Designing a minibinder against a Streptomyces DUF317 protein

The target was a DUF317 domain-containing protein from Streptomyces, possibly one domain of a longer chain: MTQQLPHAPYIEAVTDALTAAGLPPAEVDVRDDETRGTHCYLDAVVTLTPEASGIHAGRFEHGLILVWEWHTGLEEGGDERGPVWQWAWRNEDGSNQLPEWLPVAGYASPHSVVTAAQRVLADPRPYRAGERVNGVLWGRADELDAACEAWAAAETGE

The starting design was a helical minibinder of 65 residues: SPRARLKRMLIRILEELKERIQELYDEWKAAGGKDKELRGQIAFLKRIYRMIKIKFYGILKSKDD

In silico complex, binder last:
């Protein structure tokens, strides 16, 4: 019996917004860490290519990915709790360069994620945490945060 | 093919990482969940595991030749 992962509705809202903005993803993958009893992160990979998404083929010959990660923050010395948006160049063989920060909050509204993606497409470079396009959050951000926390808590006792 | 061989090798590495992470986590829990050194080892291996899954995303999802 398959359960929908807690971030699936958010990622769907973001990919719907990307499609509406003329950037339909080539692929969308919503995942967990697959480490039973040790849940530490959720992620999603959104693939944009010139062929499927209409991005500039000369600049993004093999496309790029947008990556969302949510971490429990439970590992001392590990990643902080909460989400982050990142992006990476896609290589010819389908592998990716190391991700860079997307200039948007981890719980950013779908529209803000689209704006940040468009900024990276226009000016592909590393961005710093202070370079966010805006601070607008998804209207269901609190619900999403609680759902991710509940997911993490439900697997800890097993 | 070289890509298929790489994919199989990455899957094997990921499985070995998952097993080691689980072993360390079980040890960490058995020690009362306060051992900072074990916690750091778990965090380090999970970071490598996560990096492989993202960096080689397209290869891991590719069809074998």
């Amino acid at each position: 019996m398959t359960q929908q992962l807690p971030h699936a509705p958010y990622i769907e809202a973001v990919t719907d917004a990307l499609t509406a903005a003329g950037l339909p993803p080539a692929e969308v993958d919503v995942r967990d860490d697959e480490t039973r009893g040790t849940h530490c992160y959720l992620d999603a990979v959104v693939t944009l290519t010139p062929e499927a998404s209409g991005i500039h083929a000369g600049r993004f010959e093999h496309g790029l990915i947008l990556v969302w990660e949510w971490h429990t923050g439970l590992e001392e010395g590990g990643d902080e709790r909460g989400p982050v948006w990142q992006w990476a160049w896609r290589n010819e063989d389908g592998s990716n360069q190391l991700p860079e920060w997307l200039p948007v909050a981890g719980y950013a509204s779908p529209h803000s994620v689209v704006t940040a993606a468009q900024r990276v497409l226009a000016d592909p470079r590393p961005y710093r945490a202070g370079e966010r396009v805006n601070g607008v959050l998804w209207g269901r951000a609190d619900e999403l945060d609680a759902a991710c926390e509940a997911w993490a808590a439900a697997e800890t006792g097993e | 093919s070289p890509r298929a061989r790489l994919k199989r090798m990455l899957i094997r590495i990921l499985e070995e990482l998952k097993e080691r992470i689980q072993e360390l986590y079980d040890e960490w829990k058995a020690a009362g969940g306060k051992d900072k050194e074990l916690r750091g080892q778990i965090a380090f291996l999970k970071r490598i595991y996560r990096m492989i899954k993202i960096k080689f995303y397209g290869i891991l999802k590719s069809k074998d030749d």

The site was a stretch of the target's strands and their surrounding loops. It was rich in acidic residues, including Glu27, Asp29, Asp33, Glu69, Glu75 and Asp79, with nonpolar surface at Val45, Val67 and Leu98. The binder lay against it mainly through its second helix.

All structures and outcomes here were computed, and none was checked by experiment. Each trial edited the best design so far, called the baseline, and was compared with it. Edited residues are always the binder's, and the residues they touch are the target's.

Trial 1 changed Lys36 to Ser and Lys46 to His. Lys36 had rested on the target's Glu76, while Lys46 touched Cys40 and formed a salt bridge with Glu75. The design ranked lower and could not be placed reliably on the target. Removing positive charge beside an acidic loop may have hurt, though the two edits could not be separated.

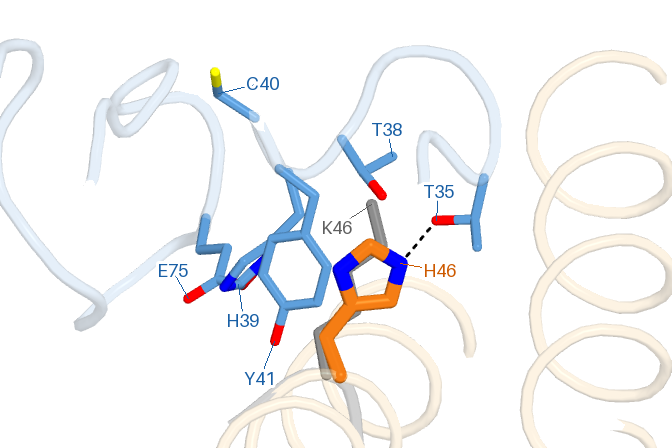
Lys46 to His near the target's Cys40 and Glu75, with the old side chain gray, the new one orange and target residues blue. Throughout, dashed lines are the polar contacts of just the one model drawn; a bond that most other predictions lack is treated as absent in the text.

Trial 2 made Arg50 to Lys and Gly58 to Leu. Arg50 had lain against Tyr41 and His71 and paired with Glu69 and Asp79; Gly58 shared a backbone hydrogen bond with Gly94. Predicted affinity decreased sharply, and no dependable pose emerged. Lysine may bridge two carboxylates less well than arginine, and leucine may not fit where the backbones meet.

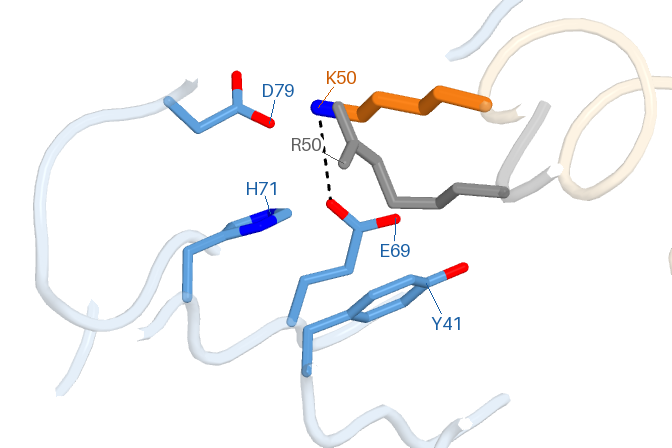
Arg50 to Lys among the target's Tyr41, Glu69, His71 and Asp79.

In trial 3, the edits were Arg47 to Gly and Tyr57 to Arg. Arg47 had only grazed the loop from Gly77 to Asp79, whereas Tyr57 hydrogen-bonded to Glu27 and Asp29 and touched Arg31 and Val45. The variant ranked lower, with an uncertain binding mode. Glycine could have weakened the helix, or the new arginine could have been repelled by the target's Arg31.

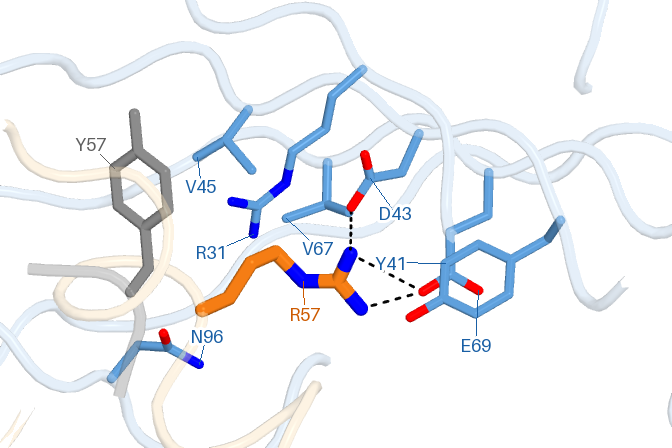
Tyr57 to Arg beside the target's Arg31, Asp43 and Val45.

Trial 4 combined Lys55 to Met with Tyr57 to His. Lys55 had hydrogen-bonded to the backbone of Asn96, and Tyr57 lay across Glu27, Asp29, Arg31 and Val45. Predicted affinity increased greatly, and this became the baseline. Met55 kept the backbone-to-backbone bond and added packing against Leu98, while His57 retained Asp29 and Val45. The binder's Lys46 also gained a salt bridge with Asp33. A nonpolar partner for Leu98 and a smaller polar ring beside Asp29 could both have helped.

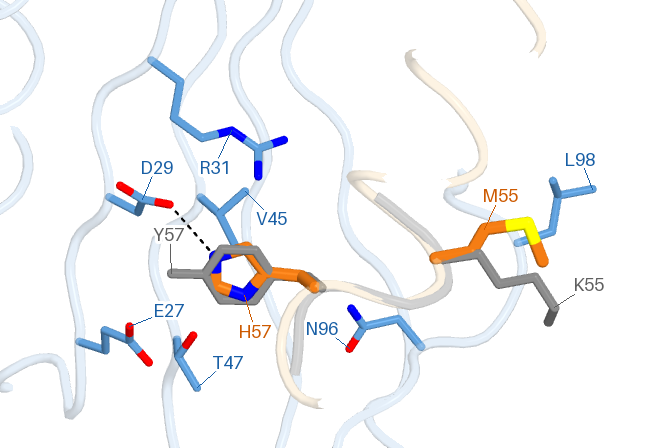
Tyr57 to His and Lys55 to Met with the target's Asp29, Val45, Asn96 and Leu98.

Trial 5 tried Lys18 to Gly and Ile54 to Val. Lys18, on the first helix, had brushed Glu34 and Thr35; Ile54 sat on Val67 and made a backbone hydrogen bond to Asn96. This pair ranked lower. Val54 preserved those contacts, Gly18 made no lasting ones, and the binder's salt bridges rearranged around Asp33 and Glu34. The contacts gave no clear cause, although glycine tends to destabilize helices.

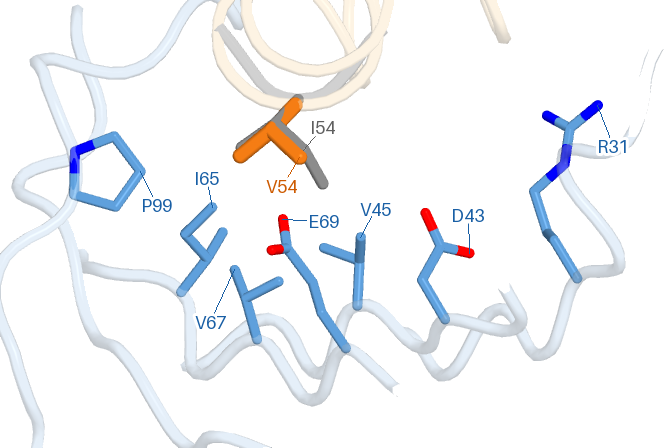
Ile54 to Val near the target's Val45, Ile65, Val67 and Pro99.

Trial 6 introduced Met55 to Ser and Ile59 to Ser. The old side chains had covered Leu98 and the Asp93 and Ser95 pair, respectively. Predicted affinity decreased steeply, leaving no trustworthy pose. The short, polar serines probably offered this loop too little surface to pack against.

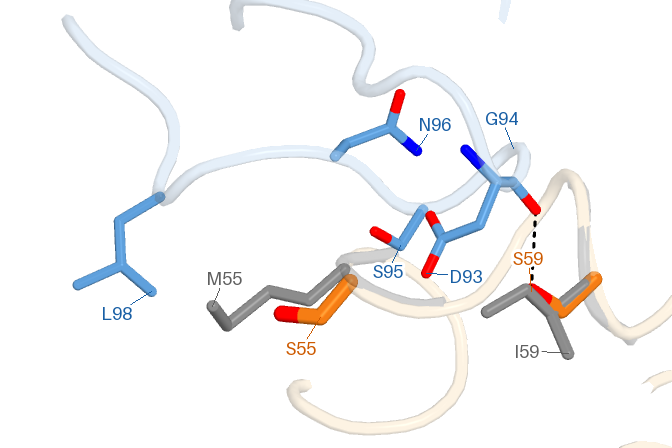
Met55 to Ser and Ile59 to Ser facing the target's Asp93, Ser95 and Leu98.

Trial 7 paired Arg3 to Ile with Lys53 to Arg. Arg3 had scarcely reached Asp93, and Lys53 lay against the like-charged Arg31 while forming a salt bridge with Glu34. The design ranked higher, and both edits were carried forward. Ile3 stayed peripheral. Arg53 kept the old contacts and added packing on Asp33 and hydrogen bonds involving Arg31, Tyr41 and the backbone of Asp32. Arginine's broad hydrogen-bonding head was the likelier source of the gain.

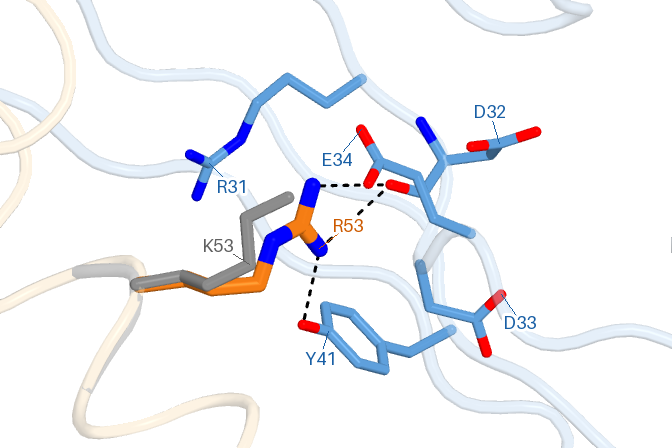
Lys53 to Arg beside the target's Arg31, Asp32, Asp33, Glu34 and Tyr41.

Trial 8 changed Ile42 to Arg and Arg47 to Gln, residues that had made only glancing contact with Glu75 and with Gly77 to Asp79, respectively. The ranking held about level, so the baseline stayed. Arg42 leaned on the target's His39 and Gln47 hydrogen-bonded to Asp79, but these additions at the rim apparently counted for little.

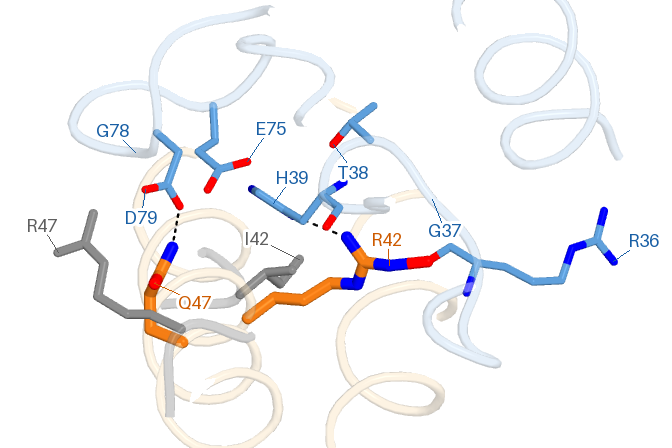
Ile42 to Arg and Arg47 to Gln near the target's His39, Glu75 and Asp79.

Trial 9 made Arg53 to Lys and Ile54 to Trp. Arg53 had engaged Arg31 through Glu34 as well as Tyr41, and Ile54 rested on Val67. The variant ranked far lower and found no convincing placement. Lysine had been workable here in earlier designs, which suggested that tryptophan's bulk did much of the damage.

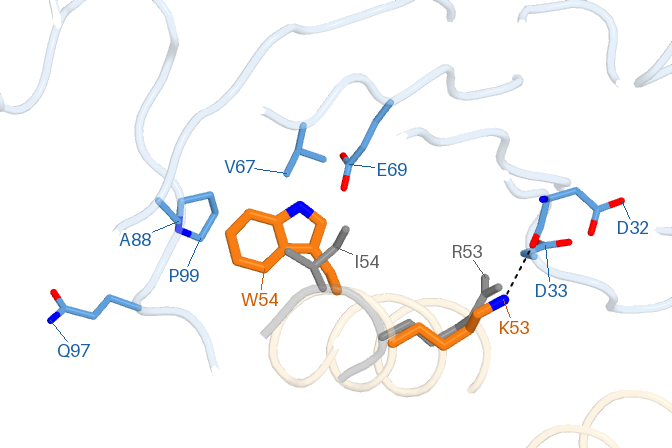
Ile54 to Trp and Arg53 to Lys with the target's Asp32, Asp33, Val67 and Pro99.

Trial 10 tested Ile54 to Leu alone, again at the contact with Val67 and Asn96. Predicted affinity was essentially unchanged, and isoleucine was retained. Leu54 kept both contacts and also reached Pro99, so this patch seemed to accept either aliphatic side chain of that size.

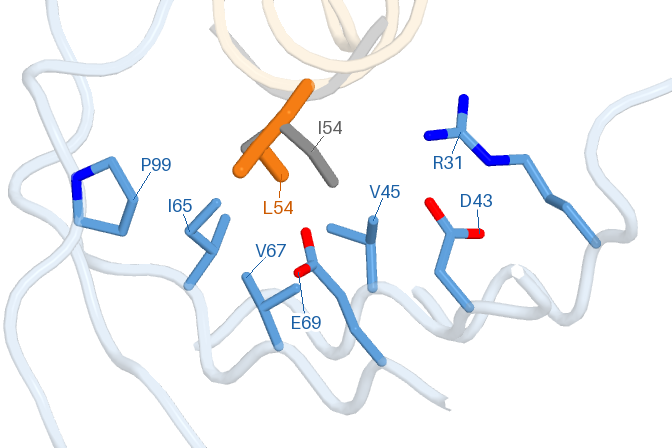
Ile54 to Leu near the target's Ile65, Val67 and Pro99.

Trial 11 brought together Lys46 to Ile and Met51 to Ser. Lys46 had formed salt bridges with Asp33 and Glu75 and hydrogen bonds to Thr38 and the target's His39; Met51 just skimmed Leu98. The design ranked about the same and was set aside. Ile46 packed against Cys40 and Tyr41, while Ser51 had no persistent partner. Nonpolar packing may have made up for the lost salt bridges.

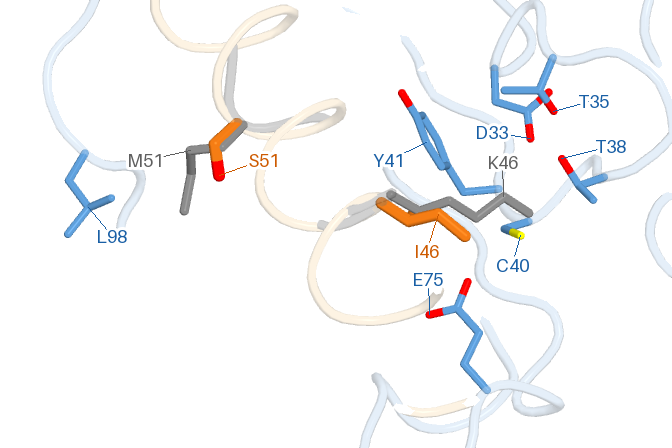
Lys46 to Ile and Met51 to Ser with the target's Cys40, Tyr41, Glu75 and Leu98.

Trial 12 was Arg47 to Lys, at the light contact with Gly77 to Asp79. Predicted affinity hardly moved, and the baseline stood. Lys47 made no stable contact, implying that arginine's touch there contributed little.

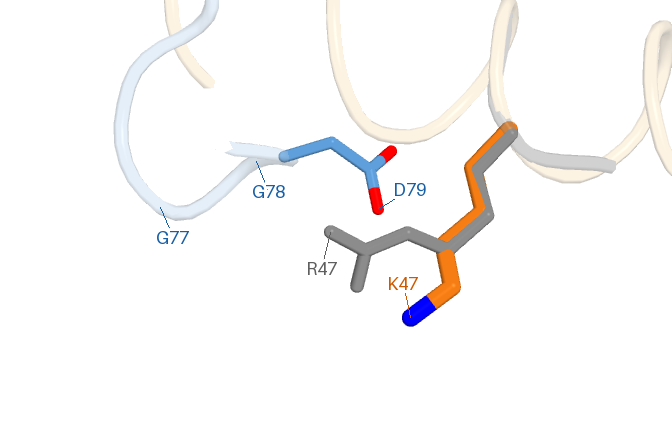
Arg47 to Lys beside the target's Gly77, Gly78 and Asp79.

In trial 13, the edit was Arg53 to His, replacing the side chain that reached Asp32, Asp33, Glu34 and Tyr41. Predicted affinity decreased. Of the old contacts, His53 kept only the packing on Arg31. Shorter and mostly neutral, histidine presumably could not sustain the hydrogen bonds or the salt bridge.

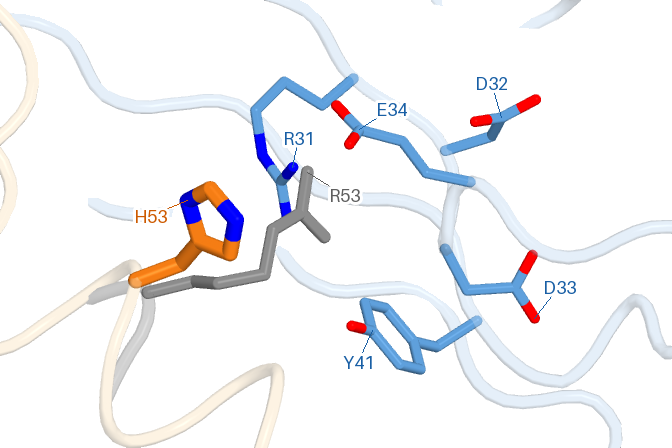
Arg53 to His near the target's Arg31, Asp33, Glu34 and Tyr41.

Trial 14 joined Lys18 to Thr with Met55 to Ser. Lys18 had by now settled against Thr35, and Met55 against Leu98. The result ranked much lower. Thr18 made only faint contact, and Ser55 kept the backbone bond to Asn96 but lost Leu98. Together with trial 6, this pointed toward the methionine's packing, although neither trial isolated it.

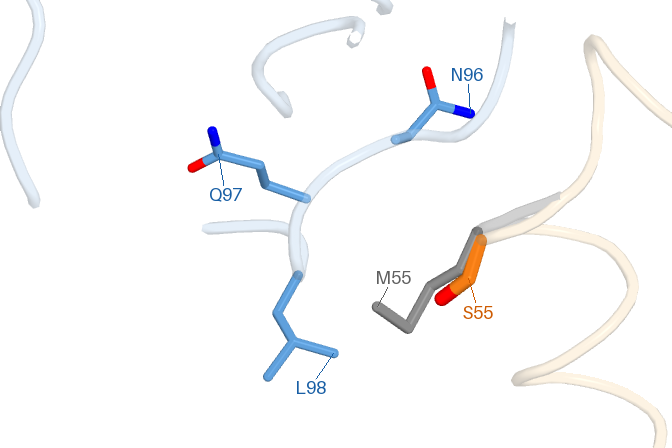
Met55 to Ser beside the target's Asn96, Gln97 and Leu98.

Trial 15 made Arg47 to Glu and Met51 to Leu. The old residues had lightly touched Gly77 to Asp79 and Leu98, respectively. A large decrease in predicted affinity followed, and the pose became unreliable. Since position 47 had tolerated glutamine and lysine, repulsion between glutamate and the target's Asp79 was plausible, though leucine may have contributed.

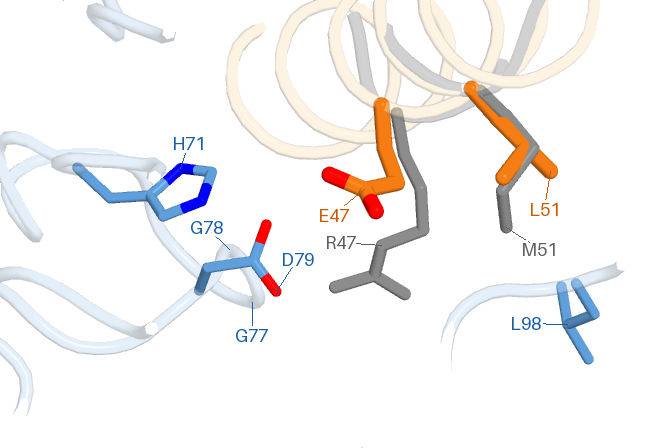
Arg47 to Glu and Met51 to Leu, overlaid on the baseline's pose, near the target's Asp79 and Leu98.

Trial 16 changed Lys36 to Tyr, where the lysine now only brushed Glu76. The variant ranked level with the baseline and was not kept. Tyr36 packed on Glu76, but this edge contact seemed to add little.

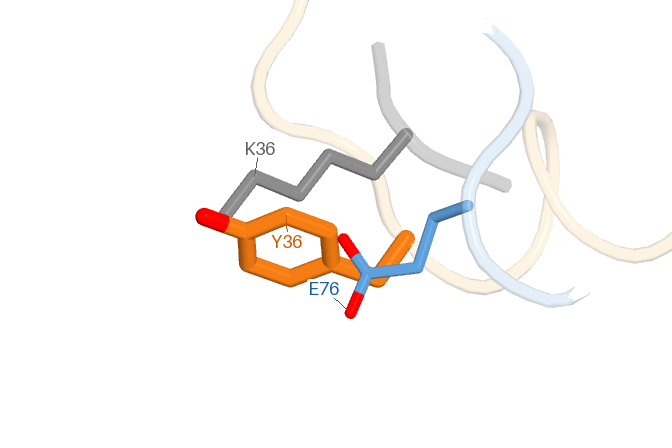
Lys36 to Tyr beside the target's Glu76.

Trial 17 changed the binder's Arg39 to His. The arginine had hydrogen-bonded to the target's His39 and packed against it and Glu76. Predicted affinity increased, making this the new baseline. The histidine kept those contacts and added packing on Glu75 and a hydrogen bond to the backbone of Glu76. The compact ring probably fitted between the two loops better than the long, flexible arginine.

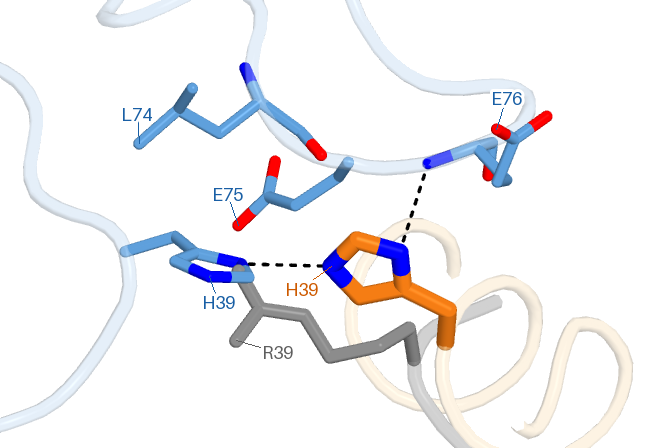
The binder's Arg39 to His with the target's His39, Leu74, Glu75 and Glu76.

Trial 18 tried His57 to Gln and Gly58 to Gln. His57 had engaged Asp29 and Val45, and Gly58 the backbone of Gly94. The design ranked far lower, with no credible pose. As in trial 2, a side chain at position 58 may have crowded the loop, though losing the histidine could also have mattered.

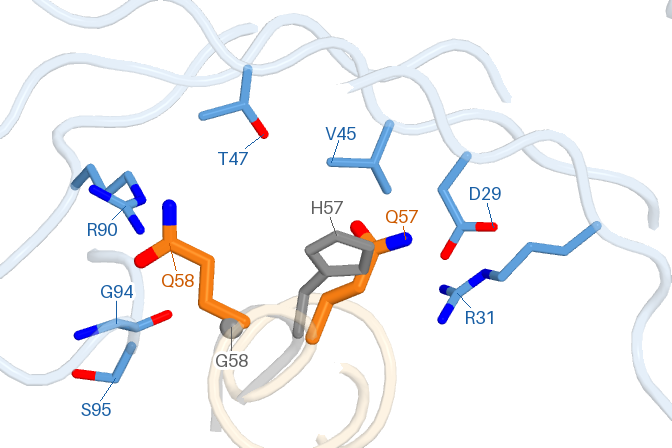
His57 to Gln and Gly58 to Gln, overlaid on the baseline's pose, near the target's Asp29, Val45 and Gly94.

Trial 19 combined Ile42 to Asn, at a slight contact with Glu75, and His57 to Phe, at the contact with Asp29 and Val45. Predicted affinity decreased markedly, and the binder's placement was uncertain. Phenylalanine cannot hydrogen-bond to Asp29 as tyrosine and histidine had, and asparagine may also have weakened the helix.

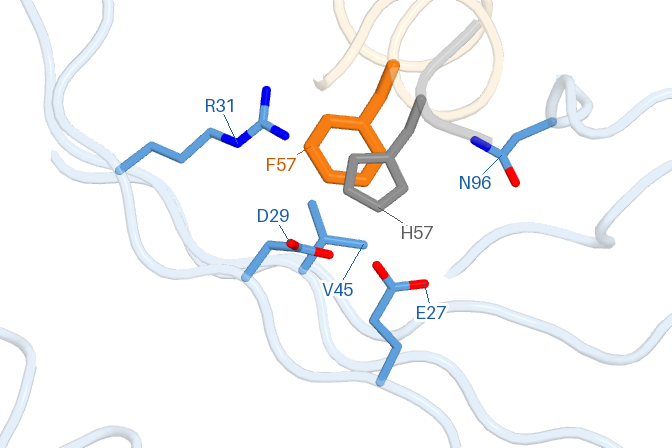
His57 to Phe near the target's Glu27, Asp29, Arg31 and Val45.

The best design overall came from trial 17 and carried Arg3 to Ile, Arg39 to His, Lys53 to Arg, Lys55 to Met and Tyr57 to His. It ranked far higher than the start, and its interface was predicted with confidence: SPIARLKRMLIRILEELKERIQELYDEWKAAGGKDKELHGQIAFLKRIYRMIRIMFHGILKSKDD

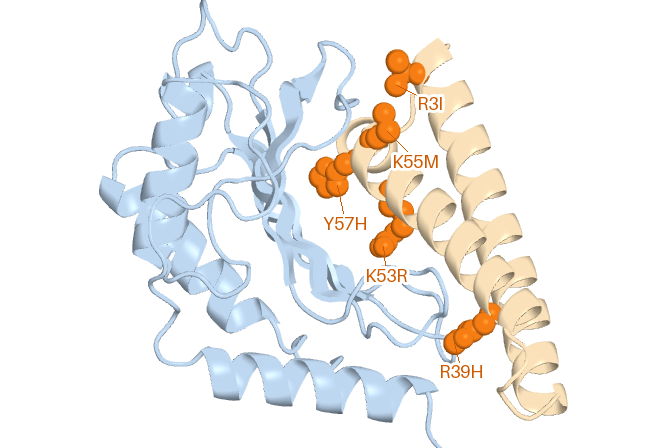
The final complex, with the target pale blue, the binder pale orange and the side chains that differ from the start as orange spheres.

The predictions favored an interface carried by the binder's second helix, with polar and basic side chains along the target's acidic surface. These were histidine at 39 between the target's His39 and Glu76, arginine at 53 beside Asp32, Asp33 and Tyr41, and histidine at 57 beside Asp29. Arg50 and Lys61 supplied salt bridges, though neither was tested alone. Along the nonpolar side, the predictions favored isoleucine or leucine at 54 on Val67, methionine at 55 on Leu98, glycine at 58 against Gly94, and the original isoleucine at 59. Positions 36, 42, 46, 47 and 51 tolerated some substitutions.

Histidine at 53 was disfavored on its own. The other warnings came from paired edits and were less certain: negative charge at 47, tryptophan at 54, serine at 55, arginine, glutamine or phenylalanine at 57, and a bulky side chain at 58.